# Substitutions in a nanobody designed against ThiS

The target was the sulfur carrier protein ThiS from an unclassified Polaribacter.

Target sequence: MMTIKVNNETQDISKNTTLQELVDFLKVKTNGIAIAINSNVVKRTDWSSKTLQQEDVVLIIKSTQGG

Starting nanobody, numbered sequentially: QVQLQESGGGLVQAGGSLRLSCAASGRTSSILYVGWFRQAPGKEREFVATVLISDNITVYADFVKGRFTLSRDNAKNMVYLQMNSLKPEDTAVYYCGALLLSDSGNLDDNEYYWGQGTQVTVSS

The predicted pose of the binder on its target:
């Protein structure tokens, strides 16, 4: 298990978890979002290949009105 | 609740600069991130730059490529976007946006707040 933050909330995840798997696990609605890991935006086409690391800071940024 | 008010937009020639300001008021201590988004005519609103308040981490969209700089004045609850080397493609309404975390810890319960927007027009 390893520990990351997603929008300042601690998550414990398996090693080798991809960003796509994290998004699926959290059930995040993906329309109109950008995701950054440690200040670096990860393109949507790279989510399935980007592997999370211990203590990564994940920021989910929503650009459309959600409510 | 949080209120966001943008200012500083205007008409500028390509290659020029503008500085946008966002004044935040209300329950500002609950803000997780605050930053800038833009919407050009006929396009969806897109992320420009944000800062994660707790860690002071700034994130920029790829198209920024060092041309814009986000900064804060915490004492005044102000967030700024310094926009340099402006291009006609930067023409858009720029919005200040903030995310406040809910007490539940559920991402679906998060509250998003938007300002009214400020027009930036870059002429060739």
């Amino acid at each position: 298990m390893m520990t990351i933050k997603v929008n300042n909330e601690t998550q414990d995840i398996s090693k080798n978890t991809t960003l796509q798997e994290l998004v699926d696990f959290l059930k995040v609605k993906t329309n109109g979002i950008a995701i950054a890991i440690n200040s670096n935006v990860v393109k949507r086409t790279d989510w399935s290949s980007k592997t999370l690391q211990q203590e990564d800071v994940v920021l989910i940024i929503k650009s459309t009105q959600g409510g | 609740q949080v209120q966001l008010q943008e200012s500083g937009g205007g008409l500028v020639q390509a290659g020029g600069s503008l500085r946008l300001s966002c004044a935040a008021s209300g329950r500002t201590s609950s803000i997780l991130y605050v930053g800038w988004f833009r919407q050009a005519p006929g396009k969806e609103r897109e992320f420009v730059a944000t800062v994660l308040i707790s860690d002071n981490i700034t994130v920029y969209a790829d198209f920024v490529k060092g041309r814009f700089t986000l900064s804060r004045d915490n004492a005044k609850n102000m967030v700024y976007l310094q926009m340099n080397s402006l291009k006609p493609e930067d023409t858009a309404v720029y919005y200040c946006g903030a995310l406040l975390l809910s007490d539940s810890g559920n991402l679906d319960d998060n509250e998003y707040y938007w300002g009214q927007g400020t027009q930036v027009t870059v002429s060739s």

All structures and binding changes described here were computed, not measured.

## S54D + V59I

Binder S54 and V59 lay in CDR2, the first grazing target N8 and the second resting against A36 and S39. For this variant, predicted binding was about the same, and the starting design remained the baseline. D54 made no stable contact and I59 kept valine's partners, suggesting room for an extra methyl group.

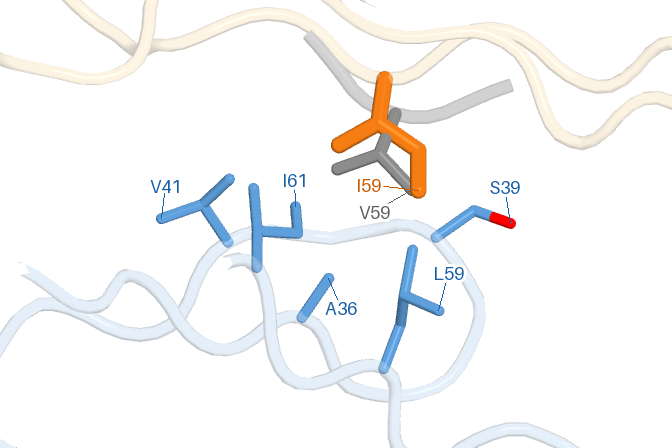
V59I, with the old side chain gray, the new one orange, and target A36, S39, V41, L59 and I61 blue. Each close-up shows one of several predicted models, with close polar atoms joined by dashes; the description keeps to bonds found in a majority of the models.

## Y33W + T50K

Y33 in CDR1 covered target L59 and I61 and hydrogen-bonded to the K62 backbone, while T50 in CDR2 skimmed the same hydrophobic pair. The prediction was a large loss in affinity. No reliable binding pose emerged, perhaps because a larger ring and a charge suited this nonpolar patch poorly.

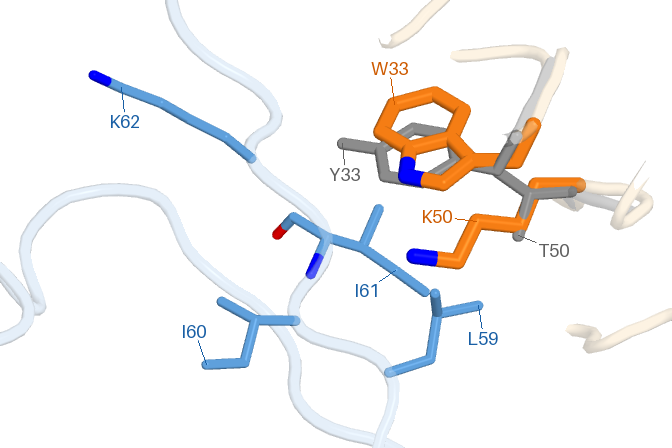
Y33W + T50K superimposed on the baseline pose, beside target L59 to K62.

## L32P + S54E + Y112N

L32 in CDR1 touched target N7 and N8, binder S54 grazed N8, and Y112 in CDR3 lay against target K62. Computed binding was sharply down. The nanobody could not be placed confidently; proline may have distorted CDR1, or asparagine may have covered K62 poorly.

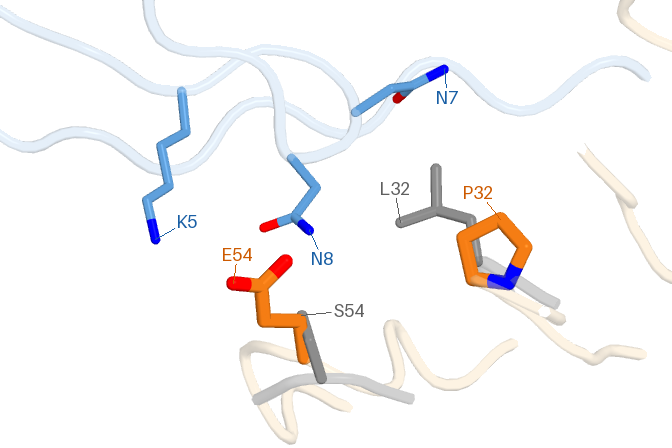
L32P + S54E overlaid on the baseline pose, near target K5, N7 and N8.

## L32M + Y112R

Binder L32 contacted target N7 and N8, and binder Y112 contacted K62. With both replaced, modelled binding got worse. M32 retained only N7, R112 added a hydrogen bond to the K62 backbone, and binder W114 lost target Q65. Placing a positive charge beside lysine may have outweighed the new bond.

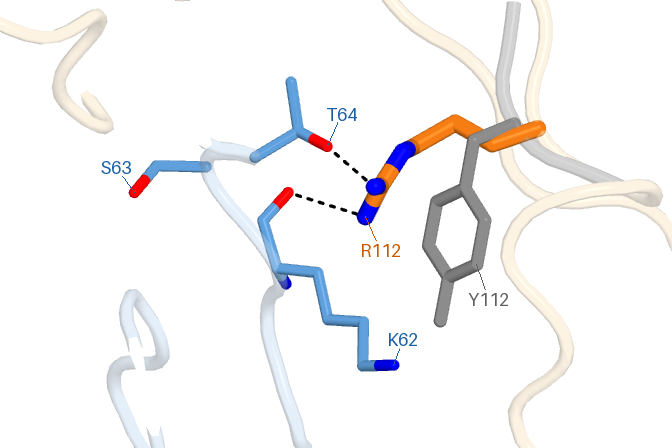
Y112R beside target K62, S63 and T64.

## Y33M + D55L + Y112Q

The binder's Y33 and Y112 together engaged target L59, I61 and K62, while D55 in CDR2 hardly reached target V57. The variant was predicted to be a much worse binder. It had no dependable pose, possibly because both aromatic contacts with that strand were removed.

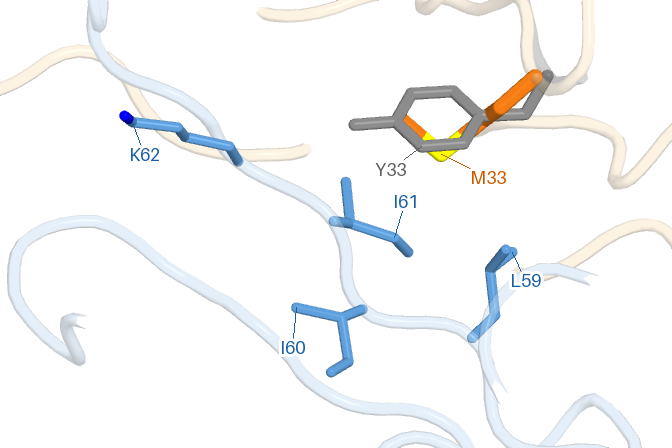
Y33M superimposed on the baseline pose, beside target L59 to K62.

## T50V + L107F

Binder T50 skimmed target L59 and I61, and L107 in CDR3 touched target N7. These substitutions were expected to favor complex formation and entered the baseline. V50 settled against I61, F107 reached target V6, N7 and L26, and framework F47 gained target V41. Exchanging a hydroxyl for a methyl and adding a ring plausibly improved nonpolar packing, although neither was tested alone.

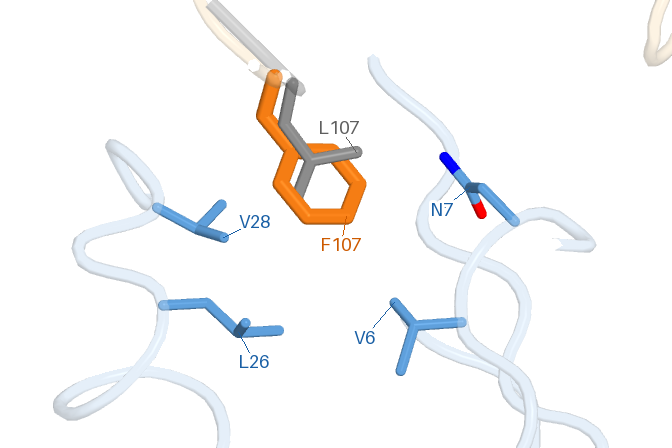
L107F among target V6, N7, L26 and V28.

## Y33E + L101K + F107Y

Binder Y33 engaged target L59, I61 and K62. In CDR3, L101 touched target N7, and F107 touched V6, N7 and L26. For this variant, the predicted interface was weaker. E33 hydrogen-bonded to N7, K101 formed a salt bridge with target E9, and Y107 met target N7, V28, I60 and K62. The new polar bonds apparently did not repay the packing lost at binder positions 32 and 33.

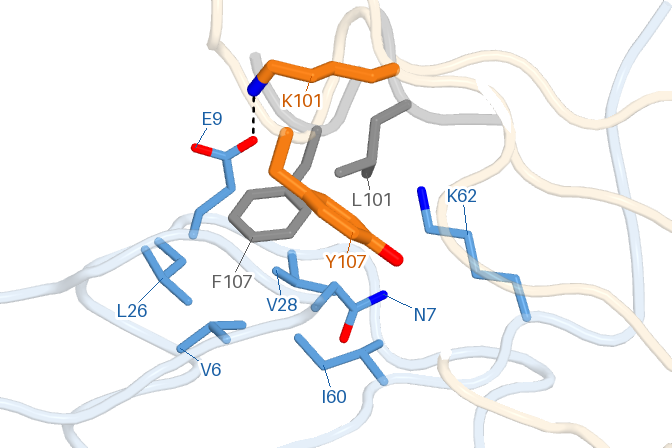
F107Y + L101K with target residues including N7, E9, V28, I60 and K62.

## Y33L + V59Y

Binder Y33 spanned target L59, I61 and K62, and binder V59 sat against A36 and S39. The calculation pointed to a large drop in affinity. No pose was trustworthy. Leucine cannot make tyrosine's side-chain hydrogen bond, and a ring at position 59 may have been too bulky.

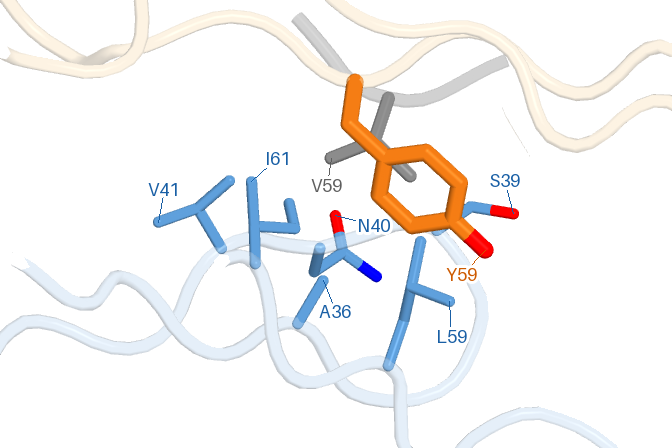
V59Y near target A36, S39, N40, V41, L59 and I61.

## L32I + I57M + L99V

Binder L32 touched target N7 and N8, I57 in CDR2 touched target S39, and L99 in CDR3 grazed N7. Predicted binding was up, and all three substitutions were carried forward. M57 spread across target N38, S39, V57 and L59, I32 kept N7, and V99 had no lasting contact. Binder S54 gained a hydrogen bond to N8, and binder V59 reached target I61. Methionine's flexible reach may have helped, but its effect was not isolated.

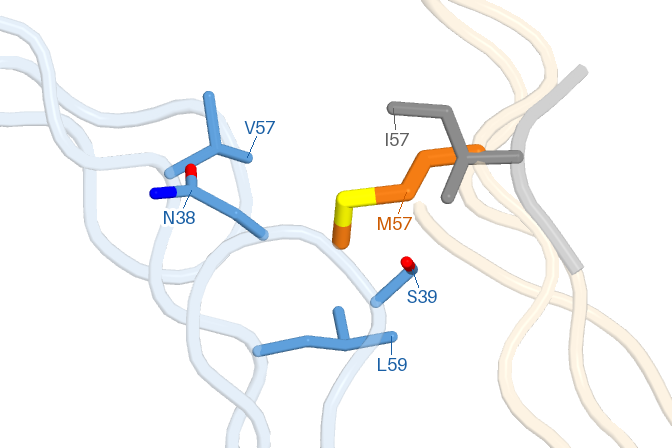
I57M with target N38, S39, V57 and L59.

## V59L + D108R + Y112V

Binder V59 contacted target A36, S39 and I61, while D108 and Y112 in CDR3 met target K29 and K62, respectively. Here, modelled binding got much worse. The new leucine added target N40 and V41, R108 lay against target K27, V112 kept K62, and binder M57 lost target L59. Crowding, charge repulsion or loss of the ring could each have outweighed the added contacts.

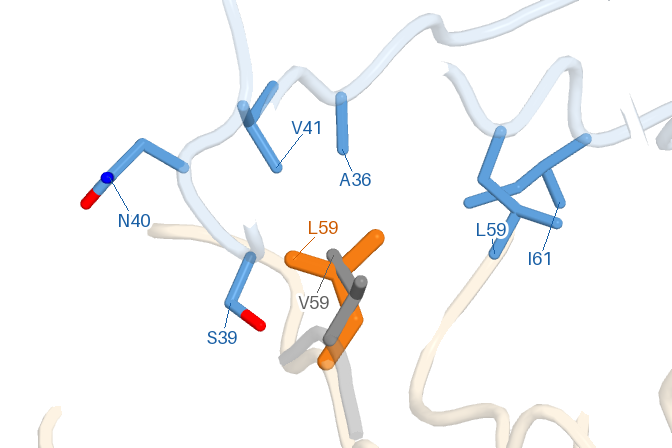
V59L among target A36, S39, N40, V41, L59 and I61.

## I32V + Y33V

Binder I32 rested on target N7, and its neighbor Y33 on target L59, I61 and K62. The pair gave a worse predicted binder. V32 only brushed target N8 and V33 only brushed L59, suggesting that the shorter side chains lacked reach. A new salt bridge from binder D55 to target K5 did not compensate.

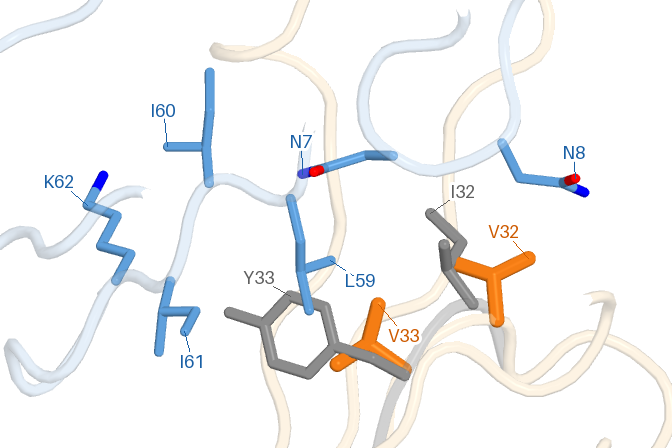
I32V + Y33V near target N7, N8 and L59 to K62.

## T58I + V99L

T58 in CDR2 grazed target S39, and binder V99 had no consistent partner. The variant was computed to favor complex formation and became the baseline. I58 still hardly reached S39, whereas the restored L99 packed against target N7. That contact may have helped, as might an indirect effect of I58 on CDR2.

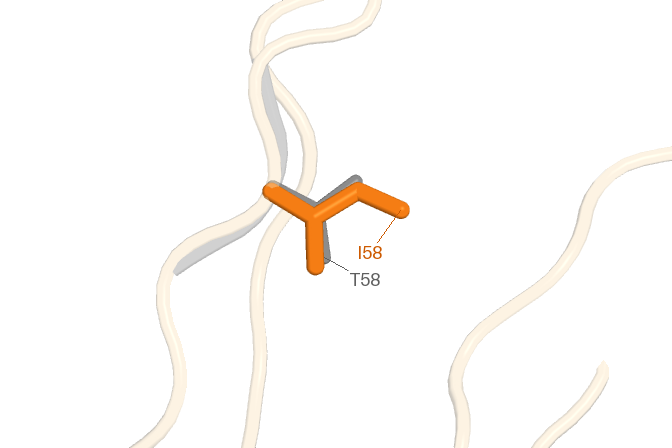
T58I, with no target residue close enough to be drawn.

## I32L + V50T

Binder I32 touched target N7, and binder V50 touched I61. With both starting residues restored, the interface was predicted to bind worse. L32 regained target N8 and T50 kept I61, but binder L52, V59 and L99 lost target L59, I61 and N7, respectively. A hydroxyl beside the hydrophobic patch may have loosened the surrounding packing.

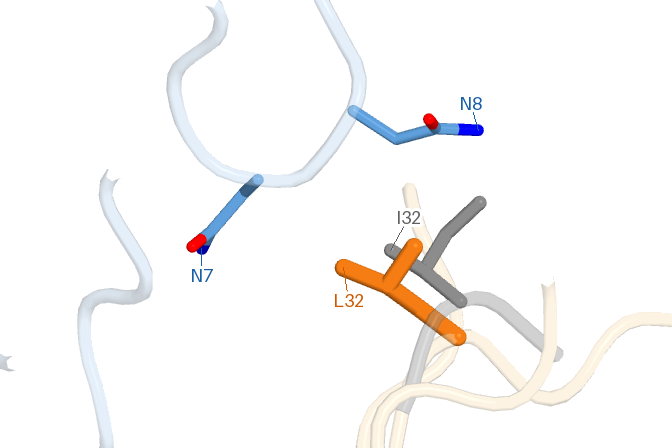
I32L beside target N7 and N8.

## L52I + S54A

In CDR2, L52 lay on target L59 and S54 hydrogen-bonded to target N8. The modelling indicated a loss in affinity. I52 kept its partner, but A54 could not form the bond and binder M57 lost target L59. Either the missing hydroxyl or the altered branching could have been responsible.

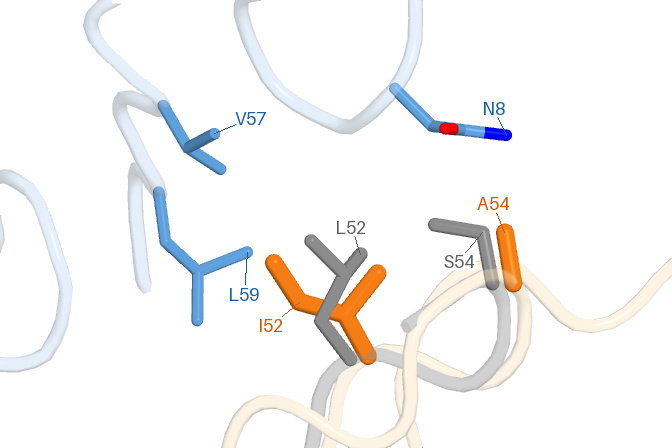
L52I + S54A with target N8, V57 and L59.

## Y33H + V50Q + I58L

Binder Y33 engaged target L59, I61 and K62, binder V50 shared I61, and binder I58 skimmed S39. Expected binding was steeply down. No convincing pose was found, plausibly because two more polar side chains were placed where the hydrophobic strand had bound.

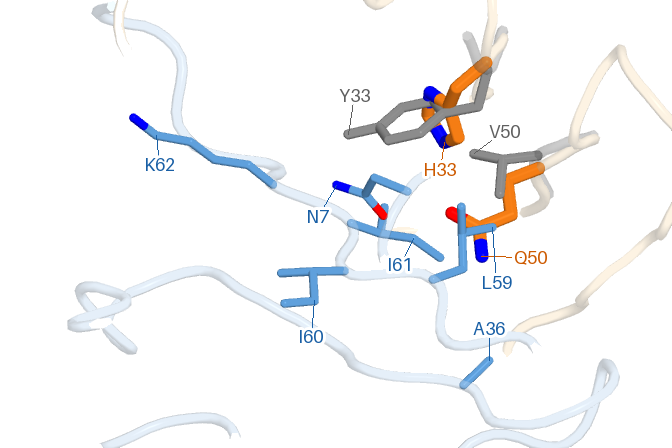
Y33H + V50Q overlaid on the baseline pose, near target N7, A36 and L59 to K62.

## V50Q + D108S

Binder V50 rested on target I61, while binder D108 only brushed K27 and K29. With these substitutions, predicted binding got far worse. The pose was again uncertain, this time with Y33 intact. Glutamine probably suited the site beside I61 poorly, although removing a negative charge near two lysines may also have mattered.

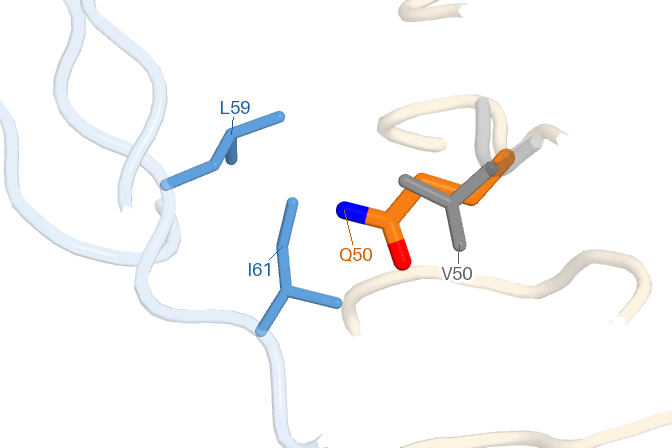
V50Q beside target L59 and I61.

## V59S + Y112E

Binder V59 contacted target A36, S39 and I61, and binder Y112 lay along K62. The result was a far worse computed binder. E112 formed a salt bridge with K62 and a hydrogen bond to the target G66 backbone. However, S59 kept only S39, and binder L52 and M57 both lost target L59. Reduced hydrophobic packing probably outweighed the polar gains.

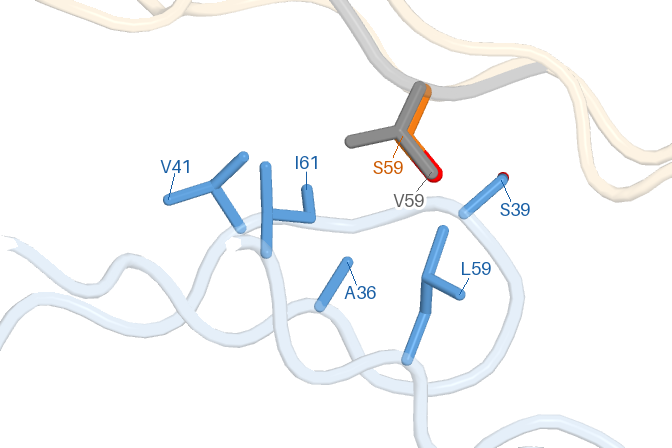
V59S among target A36, S39, V41, L59 and I61.

## Final design: L32I + T50V + I57M + T58I + L107F

The best design was the baseline established by T58I + V99L. It had a confidently modelled interface and was predicted to bind far better than the start.

Final sequence: QVQLQESGGGLVQAGGSLRLSCAASGRTSSIIYVGWFRQAPGKEREFVAVVLISDNMIVYADFVKGRFTLSRDNAKNMVYLQMNSLKPEDTAVYYCGALLLSDSGNFDDNEYYWGQGTQVTVSS

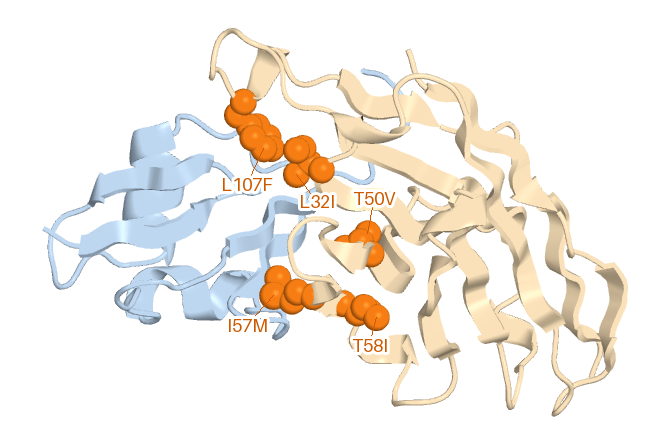
The final complex, with the target pale blue, the binder pale orange and side chains that differ from the start as orange spheres.

The predictions favored hydrophobic coverage of target L59 and I61 by binder Y33, V50, L52, M57 and V59, supported by framework F37 and F47. They also favored tyrosine at binder positions 33 and 112, the first hydrogen-bonding to the target K62 backbone and the second lying against that residue. Around this core, the preferred design placed aliphatic I32 and L99 on target N7, the S54 hydroxyl at target N8, and aromatic F107 on nonpolar target residues, ultimately V28 and I60.

The predictions argued against replacing either tyrosine, putting lysine or glutamine at binder position 50, or straying from β-branched valine or isoleucine at position 59. New salt bridges did not rescue variants that gave up core packing. Because every variant combined substitutions, these preferences for individual positions remain inferences.